Interviewer: What is the target, and where is the site?

Designer: It is an anti-sigma factor antagonist from Bacillota. The site spans its N-terminal strand and a neighbouring helix, and the binder is a nanobody. All structures and binding outcomes here are computed, not measured.

Interviewer: The target sequence is: MPLTVKKQGEKLVASIRGDIDHHSALALRNAIDEAISRFRSKTLVLDFSEVTFMDSSGVGLVLGRYRNICAYGGELELRGLSLRHMKIMKLSGIEKIAKIKGGEENVKAAK

The starting nanobody is: DVQLVESGGGLVQAGGSLRLSCAASGFTFSPIYEYWGRQAPGKGREWVSGIRVSSGATAYASSVKGRFTISRDNAKNTLYLQMNNLKPEDTALYYCVKIFVNDGDDPNEGIIVLYWGQGTQVTVSS

Numbering runs sequentially along each chain, and each candidate is compared with the best design so far, the template. What do the nanobody substitutions Y33M, I99R and L114P do?

Designer: They bring a predicted loss. In the template, Y33 in CDR1 lies against target N30, while I99 and L114 in CDR3 cover target A27, N30 and A31. The candidate cannot be placed reliably, so no contacts identify the cause.

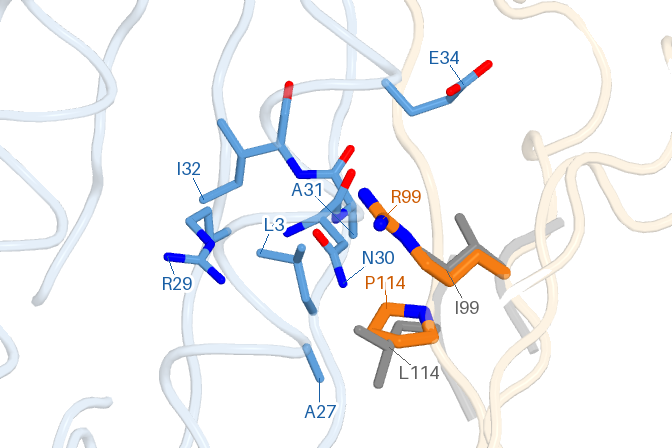
L114P and I99R are overlaid on the template's pose near target A27, N30 and A31, with old side chains gray, new ones orange and target residues blue. In every panel, a dashed line is a polar contact in that particular model; the text goes by what most predictions agree on, which may be fewer bonds.

Interviewer: And Y33W, D106N and Y115G?

Designer: A predicted gain makes this the template. W33 trades contact with target N30 for a graze of E34, and CDR3 positions 106 and 115 make no lasting contact. Binder Y35 loses its hydrogen bond to target A27, but binder L114 gains packing and a backbone hydrogen bond with target L3. Glycine may let the loop settle there, though its effect isn't isolated.

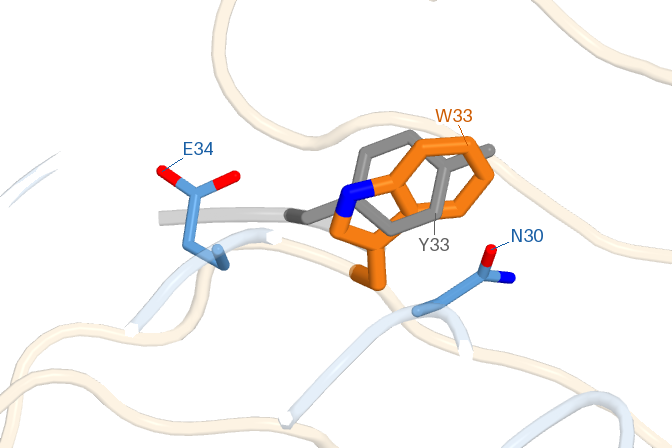
Y33W is shown with target N30 and E34.

Interviewer: What about I112M in CDR3?

Designer: Predicted binding is about level, so the template stays. Methionine keeps the backbone bond to target V5 and the packing against V5, A31 and A35. It also reaches target E34, without evident benefit.

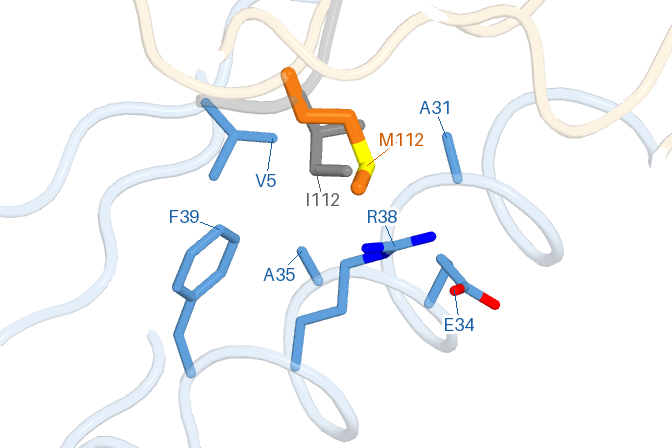
I112M is shown with target V5, A31, E34 and A35.

Interviewer: How do I99L and I111T, both in CDR3, fare?

Designer: They yield a predicted gain, and both carry forward. L99 shifts from target N30 toward E34, while binder W33 settles onto target N30 and A31. T111 gives up isoleucine's close packing and backbone bond to target V5. Better helix packing may compensate, but the contacts don't settle it.

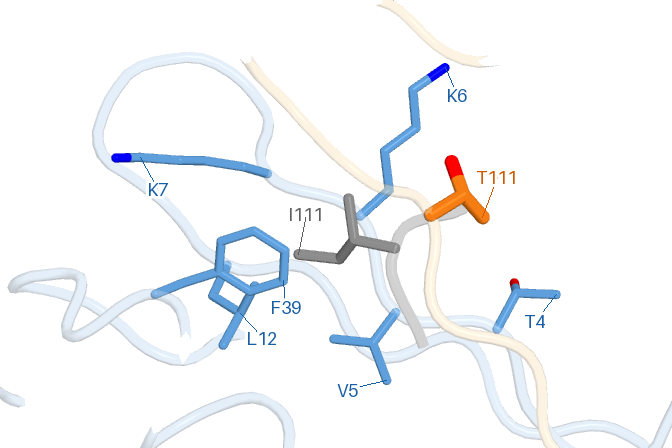
I111T is shown with target T4, V5, K6 and F39.

Interviewer: And V97K, at the base of CDR3?

Designer: The predicted loss is large. Valine only brushes target A27, yet with lysine no dependable binding arrangement emerges. A long, charged side chain probably fits poorly near this nonpolar patch.

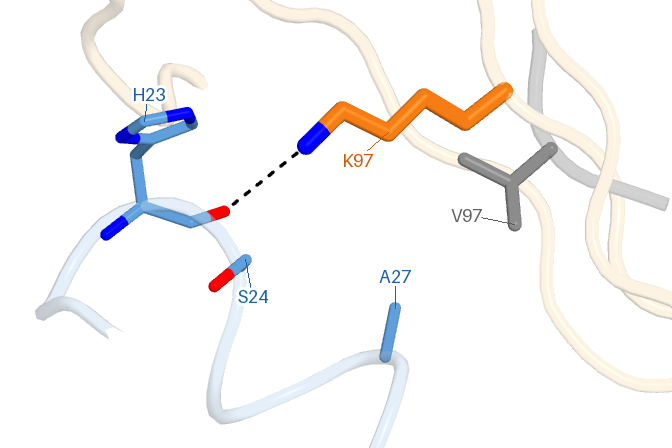
V97K is shown with target H23, S24 and A27.

Interviewer: What comes of Y35W, L99T and L114M?

Designer: A predicted loss. W35 in CDR1 adds packing against target L26 and A27, but the smaller T99 lets go of target E34, and M114 of target P2. Binder W33 also loses target A31. Thinner coverage there may outweigh the new packing.

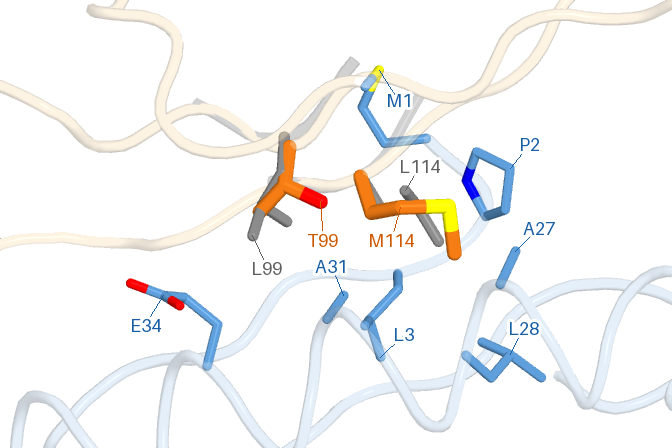
L114M and L99T are shown with target P2, L3, A31 and E34.

Interviewer: And F100W in CDR3?

Designer: This substitution earns a predicted gain and joins the template. Phenylalanine has no stable contact, whereas the larger indole reaches target M1, plausibly burying more nonpolar surface.

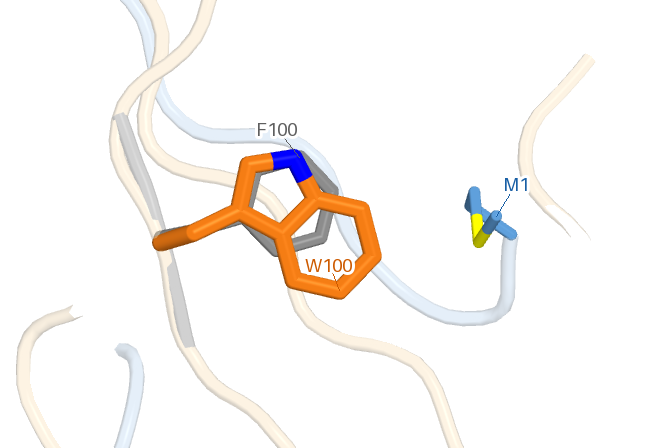
F100W is shown with target M1.

Interviewer: What does N108V do, further along that loop?

Designer: The prediction hardly moves, and N108 stays. Either side chain merely skims target F39, so valine seems to have little to grip.

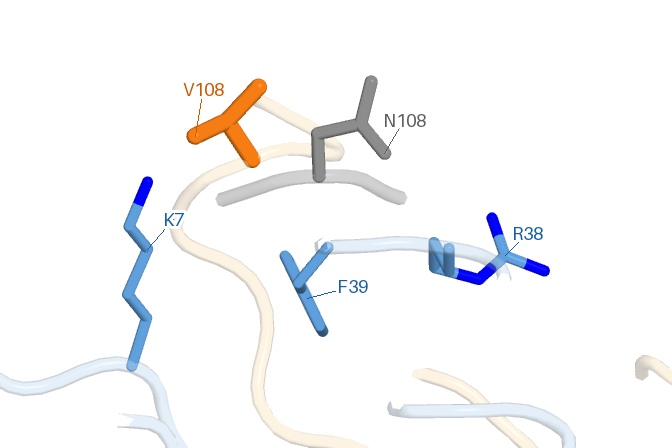
N108V is shown with target K7, R38 and F39.

Interviewer: And L114M alone?

Designer: It causes a large predicted loss. Methionine meets the same target residues, P2, L3, A27, L28 and A31, and keeps the backbone bond. Binder Q39 even gains a hydrogen bond to target H23, so the contacts don't explain it. Perhaps branched leucine fits better than flexible methionine.

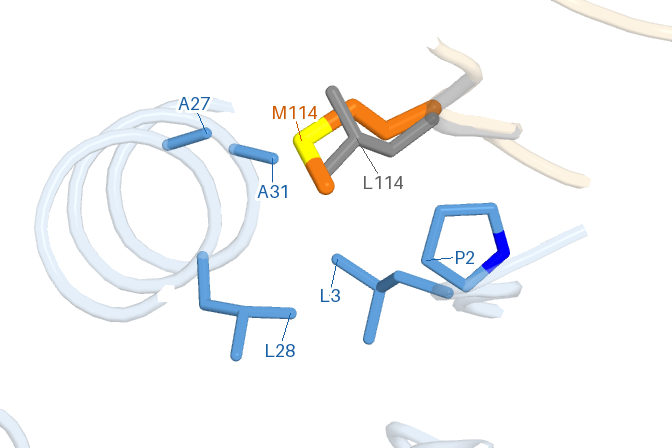
L114M is shown with target P2, L3, A27, L28 and A31.

Interviewer: How about N108L with I112V?

Designer: Together they give a predicted loss. L108 only grazes target K7 and F39, while V112 retains the contacts with target V5, A35 and F39. The cause is unclear, though valine may fill the space less fully.

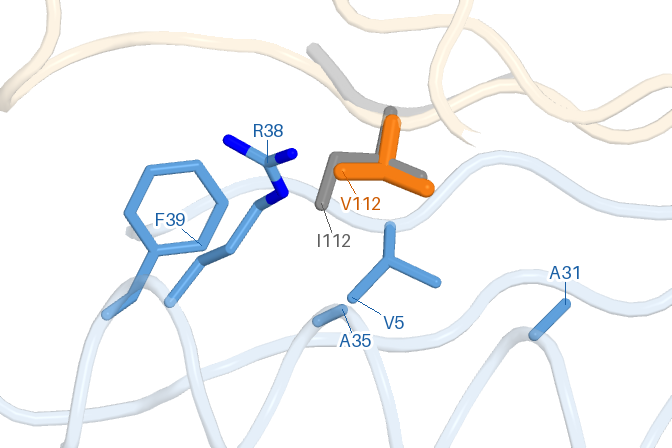
I112V is shown with target V5, A35 and F39.

Interviewer: And W33K, T111I and V113A?

Designer: A large predicted loss follows. K33 forms a salt bridge with target E34, and I111 regains its bond to target V5. However, tryptophan's cover of target N30 and A31 disappears, as does valine's of target M1 and T4. That packing may be worth more than the new polar bonds.

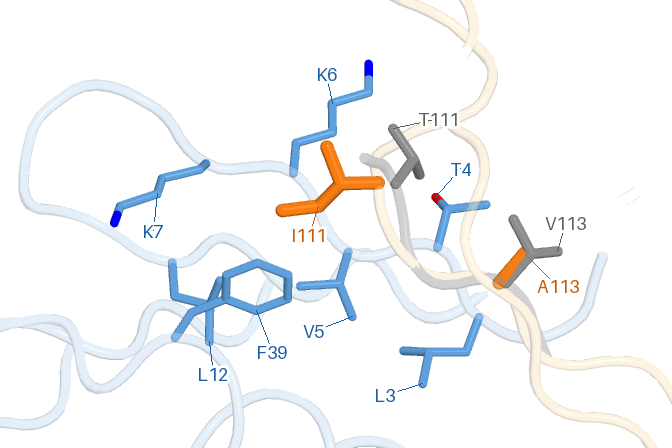
T111I and V113A are shown with target L3, T4, V5 and K6.

Interviewer: What happens with R52H, P107W and L114Y?

Designer: The candidate suffers a large predicted loss and has no reliable placement. In the template, R52 in CDR2 pairs with target E34, though near the like-charged R38, and binder P107 skims target R38 and F39. Losing that salt bridge or crowding the site of binder L114 could be responsible.

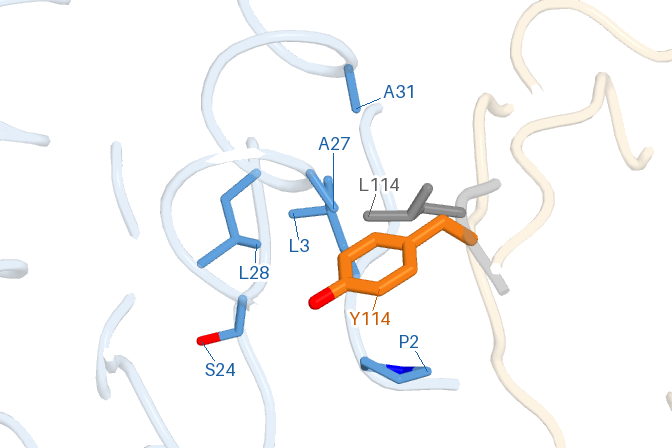
L114Y is shown with target L3, A27, L28 and A31.

Interviewer: And S54D, N102D and I112M?

Designer: The result is a predicted gain, and all three enter the template. M112 extends its packing from target A35 and F39 to E34 and R38. Binder D103 forms a salt bridge with target R38, which leaves binder I32, and the backbones of binder P107 and N108 bond to target K7 and G9. Neither new aspartate, in CDR2 or CDR3, holds a contact. Since I112M alone is neutral in an earlier template, the benefit may depend on its surroundings.

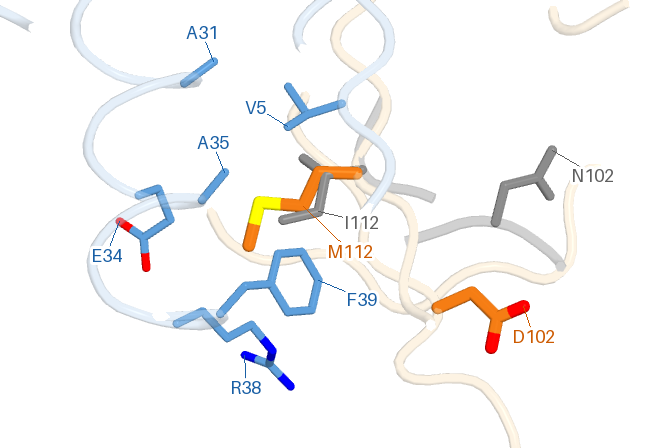
I112M and N102D are shown with target E34, A35, R38 and F39.

Interviewer: What about W33F with M112I?

Designer: They produce a large predicted loss. F33 keeps target N30 but misses A31, and I112 retreats from target E34 and R38. The salt bridge to target R38 and the recently gained bonds to target K7 and G9 vanish too. Methionine may support that loop arrangement, although the smaller ring could share the blame.

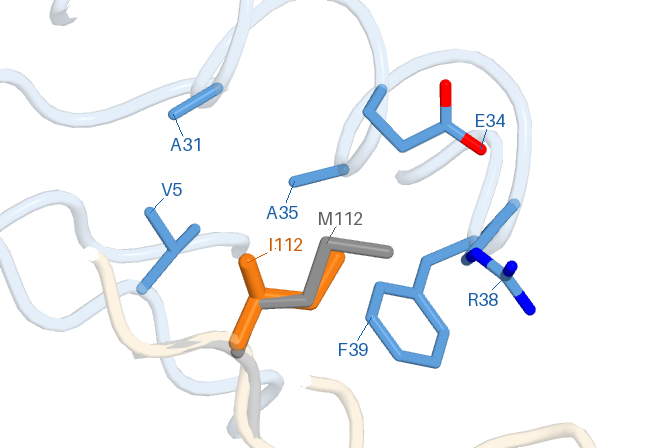
M112I is shown with target E34, A35, R38 and F39.

Interviewer: And Y35Q, L114F and G115N?

Designer: The predicted loss is large, with no trustworthy complex to inspect. In the template, Y35 lightly touches target A27, and G115 target M1 and P2. Phenylalanine might crowd leucine's site, or asparagine might restrict the backbone, but these effects can't be separated.

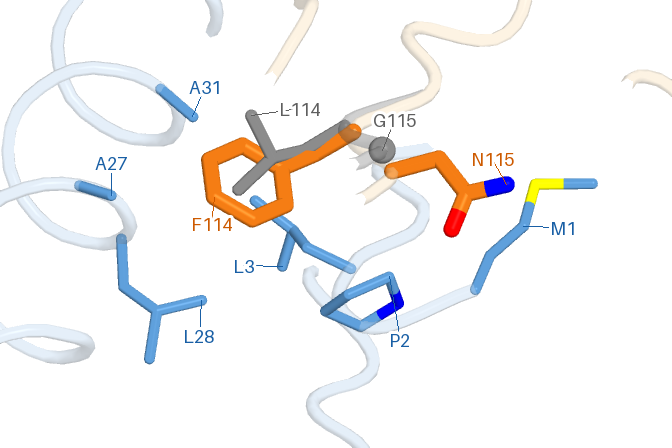
L114F and G115N are shown with target M1, P2, L3 and A27.

Interviewer: How does M112P fare?

Designer: It brings a large predicted loss and leaves the binding geometry unresolved. Proline lacks an amide hydrogen and constrains the backbone, so it probably disrupts pairing with target V5. It also lacks methionine's reach across the helix.

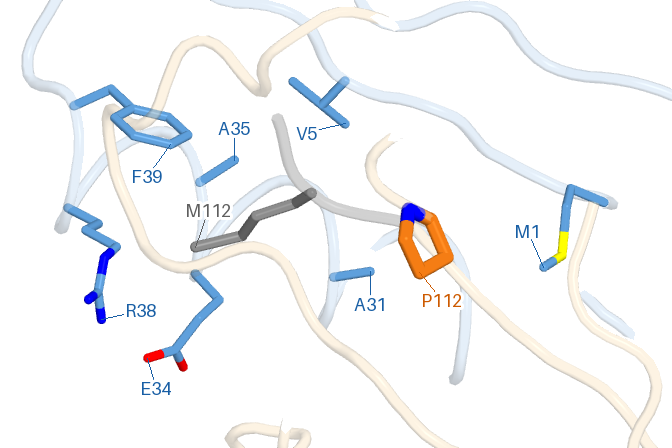
M112P is overlaid on the template's pose near target V5, A35 and F39.

Interviewer: And P107F, L114F and G115L?

Designer: These also give a large predicted loss, without a convincing placement. In the template, P107 bonds to target K7, L114 sits between strand and helix, and G115 brushes target M1 and P2. Added bulk at any of these could displace CDR3.

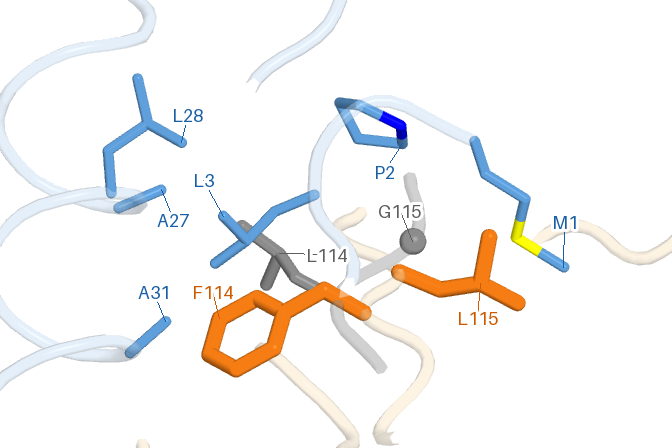
L114F and G115L are shown with target M1, P2, L3 and A27.

Interviewer: Which design is best overall?

Designer: The one carrying Y33W, S54D, I99L, F100W, N102D, D106N, I111T, I112M and Y115G. Its predicted gain over the start is large, and its interface is modelled with confidence.

Its sequence is: DVQLVESGGGLVQAGGSLRLSCAASGFTFSPIWEYWGRQAPGKGREWVSGIRVDSGATAYASSVKGRFTISRDNAKNTLYLQMNNLKPEDTALYYCVKLWVDDGDNPNEGTMVLGWGQGTQVTVSS

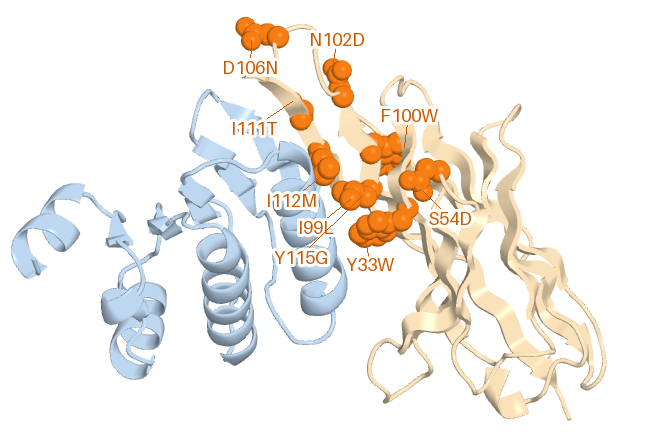
The whole complex shows the target in pale blue and the binder in pale orange, with side chains that differ from the start as orange spheres.

Interviewer: What does this target want from a binder?

Designer: The predictions favor a CDR3 that pairs its backbone with the target's strand, at L3, V5, K7 and G9, while laying nonpolar side chains against the helix. Binder position 114 prefers leucine, between target L3, A27, L28 and A31. In the final loop, methionine suits position 112, reaching target E34, A35, R38 and F39.

Around that core, they favor binder W33 and L99 over target A31, and tryptophan at 100. Binder R52 and D103 supply charges opposite to target E34 and R38.

They disfavor lysine at binder position 97, proline at 112 and methionine at 114. Every candidate that replaces L114, W33 or G115 is predicted to bind worse, though mostly with other substitutions alongside.